# Tuning a nanobody against a crab autophagy-related protein

The target was an autophagy-related protein from Eubrachyura, a group of crabs. Its site combined a helical face rich in polar and charged side chains with a neighbouring strand and a hydrophobic patch.

Target sequence: MKGYSRRWEFSDQHTVEERKGLARRMKRHQPGNVPVVLGRAAQCRVGTYQELRVSAPGHMSLAQLHLALRTRIEVNPRHSIIFFIGNTLAPVTCTLASLYHNHANTDHFLYVTFCEENFQG

Starting nanobody (VHH): QVQLVESGGGLVRPGGSLRLSCAASGSTSDIYLMGWYRQAPGKQRELVARISDDGITRYADSVKGRFTISRDNAKNAVYLQMNSLKPEDTAVYYCNADIVAIGITDYWGQGTQVTVSS

The binder's framework and its CDR1 and CDR2 loops initially faced the target stretch from Glu9 to His29, while CDR3 paired with the target strand at Arg53 and Ser55. Numbering is sequential along each chain, not an antibody scheme. Every structure and binding outcome here came from computation rather than experiment.

## Round 1: Asp98 to His, Ala101 to Arg, Ile102 to Phe

In CDR3, Asp98 formed a salt bridge with target Arg53, hydrogen-bonded to target His14 and touched target Leu22. Ala101 grazed target Ser55, and Ile102 rested on target Gln30.

Together, the swaps loosened the predicted grip and were dropped. No reliable pose emerged. Losing the salt bridge may have hurt, but no single swap could be blamed.

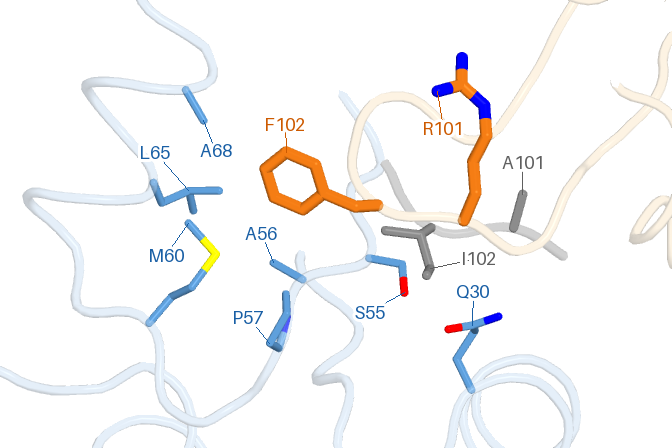
Ile102 to Phe and Ala101 to Arg, with old side chains gray, new ones orange and target residues, including Gln30, Ser55 and Pro57, blue. Dashes in these pictures mark polar contacts in a single prediction; the text counts only contacts that most of the models share.

## Round 2: Thr105 to Ser

Thr105 in CDR3 lay against target Met26 and hydrogen-bonded to the backbone of target Arg53.

Relative to the starting design, serine weakened the predicted association and was not kept. The pose was uncertain, though threonine's methyl group may have mattered for packing.

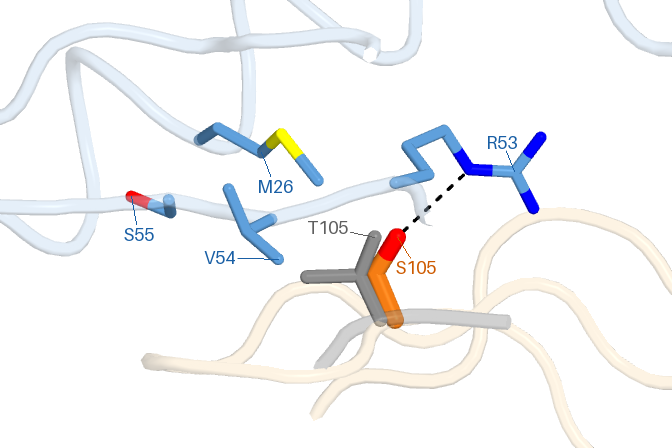
Thr105 to Ser beside target Met26, Arg53, Val54 and Ser55.

## Round 3: Asp98 to Glu

This swap lengthened the acidic side chain facing target His14, Leu22 and Arg53 by one carbon.

It was predicted to make a much looser binder and was discarded. The variant could not be placed reliably. Since the charge was conserved, reach and geometry probably mattered here.

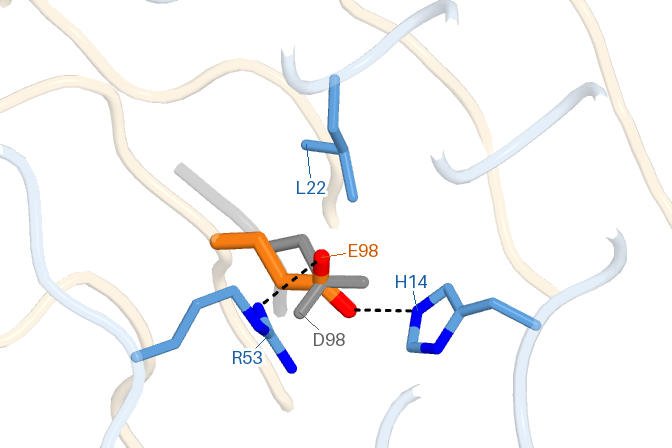
Asp98 to Glu with target His14, Leu22 and Arg53.

## Round 4: Arg58 to Asn, Asp98 to Ala, Gly103 to Tyr

Arg58 in CDR2 bonded to the backbone of target Gln13 and touched target Thr15. Asp98 paired with target Arg53, and Gly103 shared a backbone hydrogen bond with target Ser55.

Computed affinity was badly compromised, so the starting design stayed. There was no trustworthy pose to inspect. The missing carboxylate and a bulky ring crowding the paired strands were both plausible causes.

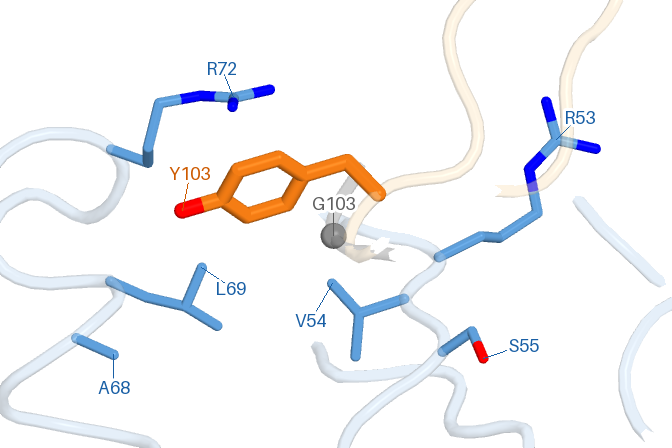
Gly103 to Tyr near target Ser55, Leu69 and Arg72.

## Round 5: Leu33 to Ile

Leu33 in CDR1 sat against target Leu22.

Introducing isoleucine decreased predicted affinity, and leucine stayed. Ile33 still reached target Leu22, and binder Arg58 gained contact with target Glu18, so the contacts did not explain the loss.

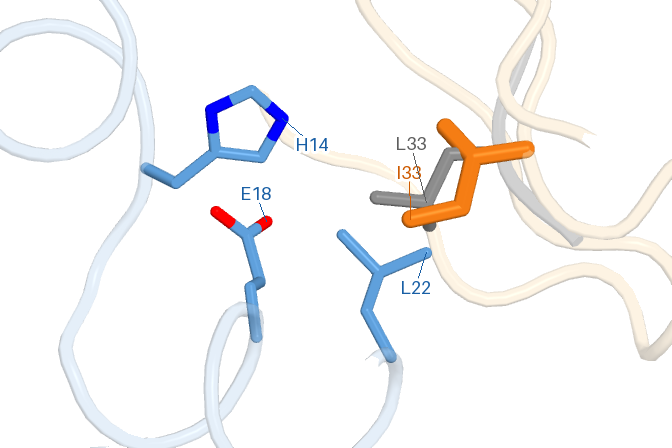
Leu33 to Ile with target His14, Glu18 and Leu22.

## Round 6: Ala101 to Gln

Ala101 in CDR3 made only glancing contact with target Ser55.

In this variant, the modelled hold was stronger, making it the best design so far. Gln101 merely brushed target His29 and Ser55, but binder Tyr32 gained a hydrogen bond to target Arg25. The benefit may therefore have been indirect.

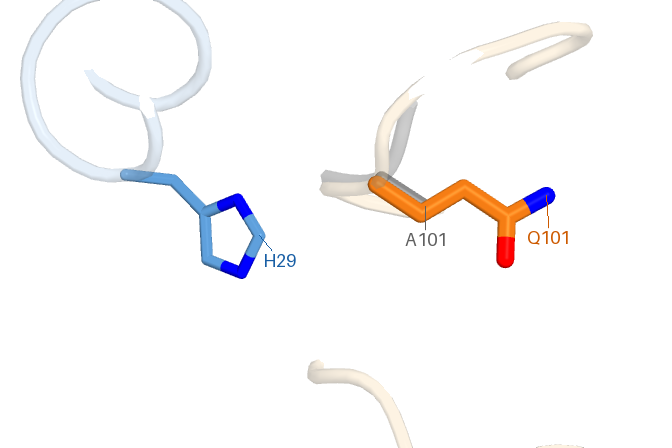
Ala101 to Gln beside target His29.

## Round 7: Asn96 to Leu

Asn96, at the base of CDR3, had no consistent contact with the target.

Leucine greatly loosened the predicted grip and was rejected. It grazed target His14 and Arg53, while binder Leu33 and Arg50 lost their packing against target Glu18 and binder Tyr32 lost its new hydrogen bond. Asparagine may have helped position the surrounding binding surface.

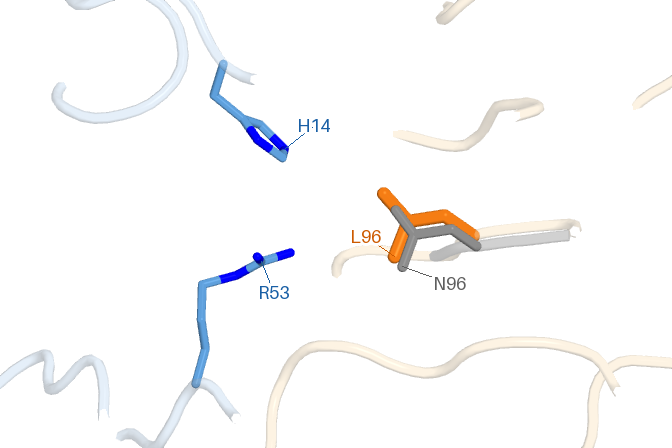
Asn96 to Leu with target His14 and Arg53.

## Round 8: Leu33 to Phe

In the best design so far, Leu33 leaned on target Glu18.

Phenylalanine greatly strengthened the predicted association and was carried forward. The ring reached both His14 and Glu18 on the target, probably covering that surface better than leucine or isoleucine. Binder Asp30 also gained a salt bridge to target Arg25, although binder Tyr32 lost its hydrogen bond there.

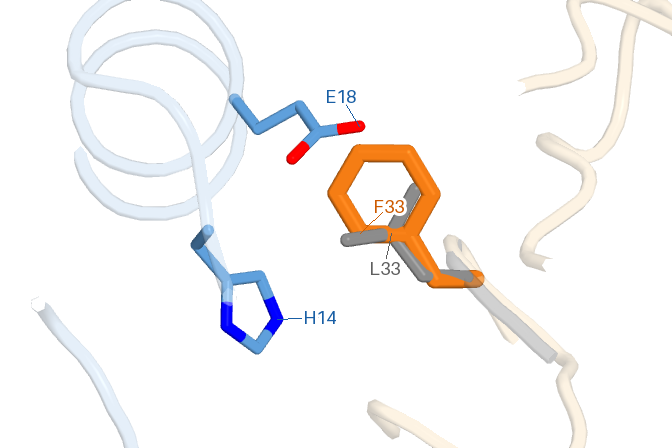
Leu33 to Phe with target His14 and Glu18.

## Round 9: Thr105 to Ser

With Phe33 and Gln101 in the binder, Thr105 still touched target Met26 and bonded to the backbone of target Arg53.

Serine was again predicted to give a looser binder and was dropped. The hydrogen bonds survived, but the Met26 contact vanished and binder Phe33 left target His14. This suggested that the methyl group supplied useful packing in this pose.

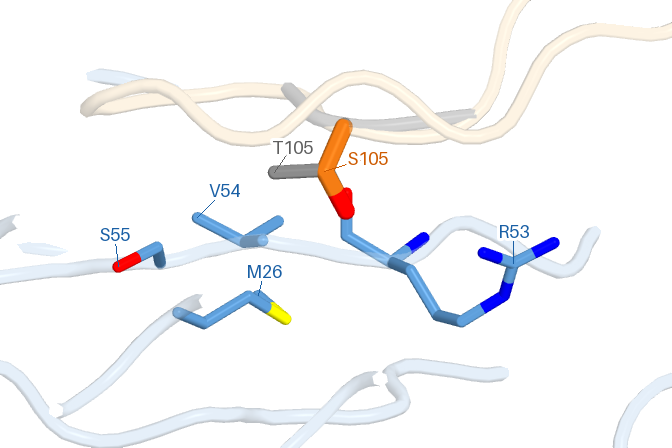
Thr105 to Ser with target Met26 and the strand from Arg53 to Ser55.

## Round 10: Asp53 to Leu, Gln101 to Arg, Ile102 to Phe

Asp53 in CDR2 formed a salt bridge with target Arg25. Gln101 skimmed target His29 and Ser55, while Ile102 contacted target Gln30.

Expected affinity was severely compromised, and none of the swaps was kept. Phe102 settled on target Ala56 and Pro57, and Arg101 remained peripheral. Leu53 found no lasting partner, and binder Asp30 also lost its bridge to target Arg25. Leaving that arginine unpaired was a likely cost, though it was not tested alone here.

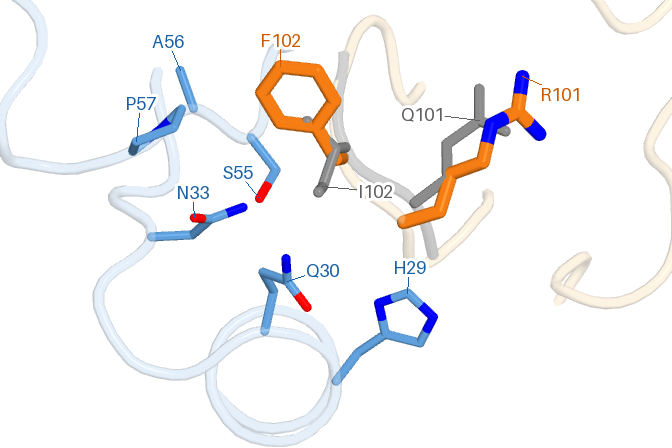
Ile102 to Phe and Gln101 to Arg near target His29, Gln30, Ala56 and Pro57.

## Round 11: Phe33 to Asp, Ile99 to Val, Thr105 to Ser

Phe33 covered target His14 and Glu18. In CDR3, Ile99 lightly touched target Met26, and Thr105 packed against it.

Introducing these swaps increased predicted affinity, and all three were kept. The pose shifted: Asp33 formed a salt bridge with target Arg25, Val99 grazed target Gln30, and Ser105 added hydrogen bonding to target Arg53 and contact with target Val54. Binder Tyr37 now bonded to target His14.

The new arrangement may have accommodated a serine that had been unfavorable alone, but the gain belonged to the combination.

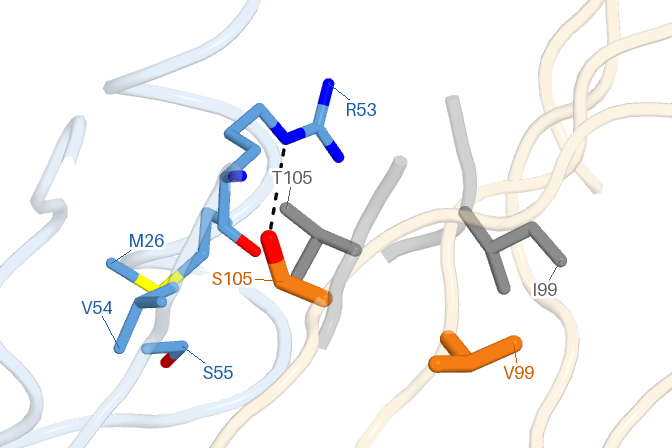
Thr105 to Ser and Ile99 to Val with target Met26, Arg53, Val54 and Ser55.

## Round 12: Arg50 to Lys

In the shifted pose, Arg50 of CDR2 lay against target Leu22.

With lysine, the modelled hold was much weaker, so arginine stayed. Lys50 scarcely reached target Leu22, and binder Tyr37 and Leu47 lost their hydrogen bonds to target His14 and Gln13, respectively. Arginine's longer, flat-ended side chain probably offered support that charge alone could not.

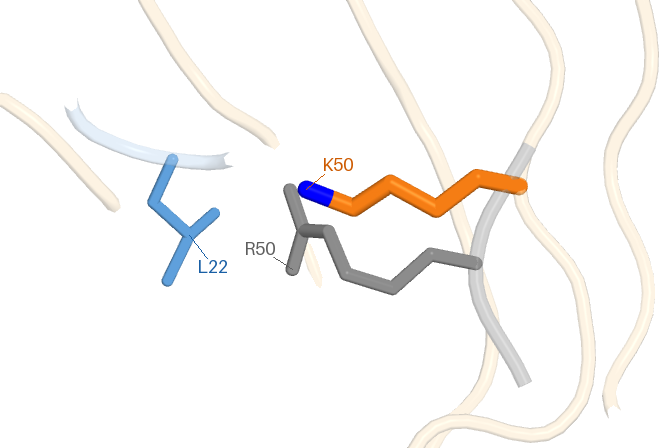
Arg50 to Lys beside target Leu22.

## Round 13: Ile104 to Thr

Ile104 in CDR3 nestled among target Leu52, Leu69 and Arg72.

Threonine sharply loosened the predicted grip and was discarded. The pose moved, leaving Thr104 just brushing target Arg53 and separating binder Tyr37 from target His14. A smaller, polar side chain presumably could not anchor the loop in this hydrophobic patch.

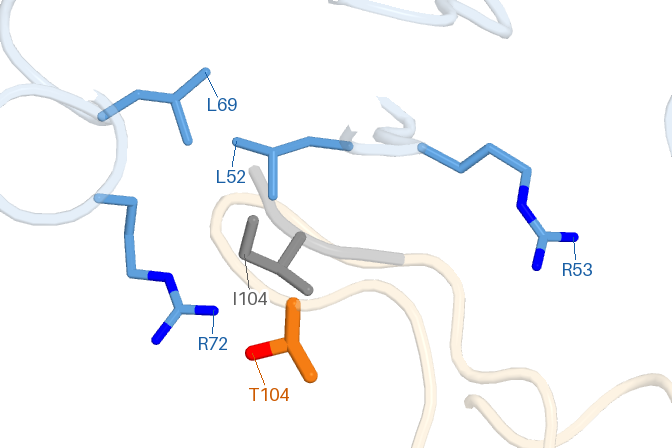
Ile104 to Thr with target Leu52, Arg53, Leu69 and Arg72.

## Round 14: Val100 to Asn

Val100 in CDR3 rested against target Gln30.

Relative to the best design so far, asparagine greatly weakened the computed association and was dropped. No dependable pose was found, but the position may favor compact, nonpolar packing.

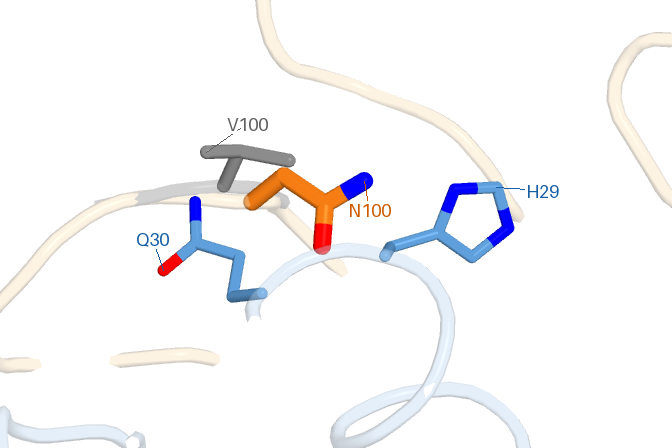
Val100 to Asn near target His29 and Gln30.

## Round 15: Asp53 to Ser

Binder Asp53 now hydrogen-bonded to target His29 as well as bridging to target Arg25.

Serine was predicted to make a far looser binder, so aspartate stayed. The variant's placement was unresolved. Like leucine earlier, serine lacked a negative charge, which pointed to the salt bridge as the likely loss.

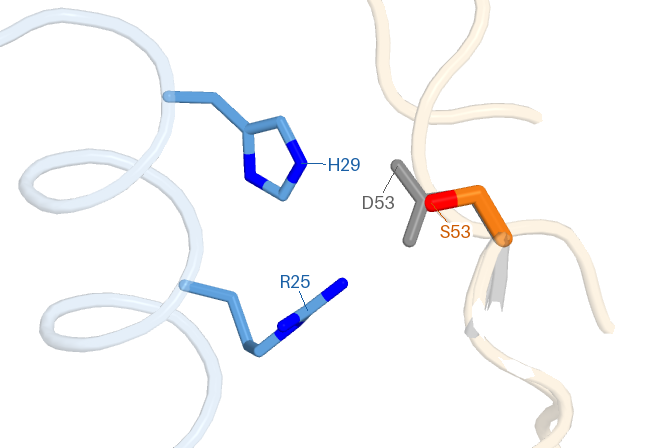
Asp53 to Ser, laid onto the earlier design's pose, with target Arg25 and His29.

## Round 16: Asp53 to Gln, Val100 to Ser, Gln101 to Glu

Binder Asp53 engaged target Arg25 and His29. Val100 and Gln101 both met target Gln30, through packing and a backbone hydrogen bond, respectively.

Predicted affinity was heavily compromised, and the swaps were rejected. No credible pose was available to separate their effects, though the result agreed with the single swaps at binder positions 53 and 100.

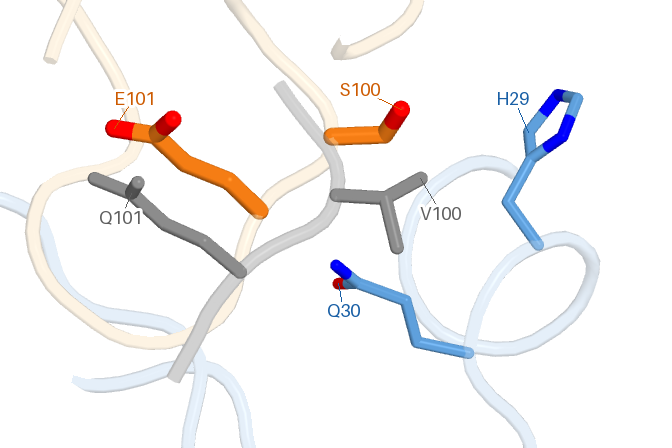
Val100 to Ser and Gln101 to Glu near target His29 and Gln30.

## The best design and what the target wanted

The round 11 design was best overall, with predicted binding far better than the start. Its net swaps were Leu33 to Asp, Ile99 to Val, Ala101 to Gln and Thr105 to Ser.

Final sequence: QVQLVESGGGLVRPGGSLRLSCAASGSTSDIYDMGWYRQAPGKQRELVARISDDGITRYADSVKGRFTISRDNAKNAVYLQMNSLKPEDTAVYYCNADVVQIGISDYWGQGTQVTVSS

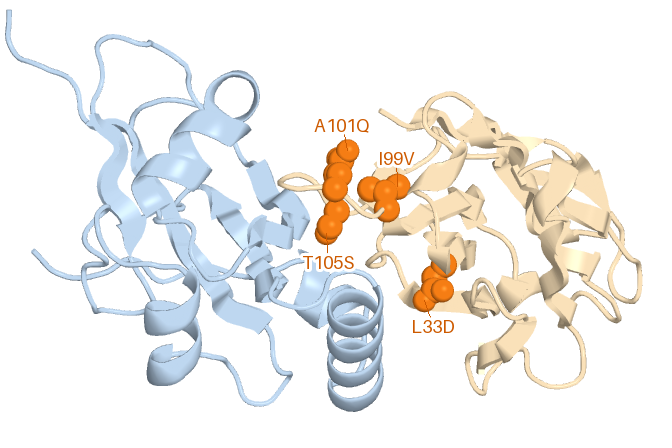
The final complex, with the target pale blue, the binder pale orange and side chains that differ from the start as orange spheres.

The predictions favored a CDR3 whose backbone, at Gly103 and Ser105, paired with target Ser55 and Arg53. Around it they favored nonpolar side chains: Ile104 against target Leu52, Leu69 and Arg72, and Val100 against target Gln30.

They also favored acids facing the target's other arginines, with binder Asp53 and Asp33 at target Arg25, and binder Asp98 and Asp106 at target Arg53. Binder position 33 depended on context, suiting phenylalanine in the earlier pose. Binder Arg50 on target Leu22 appeared to support the framework's hydrogen bonds to target Gln13 and His14.

On these predictions, the binder changes to avoid were neutralizing Asp53, replacing Asp98, making Val100 or Ile104 polar, and putting leucine at position 96. Even conservative swaps were costly, including Asp98 to Glu, Arg50 to Lys, Leu33 to Ile and, on its own, Thr105 to Ser.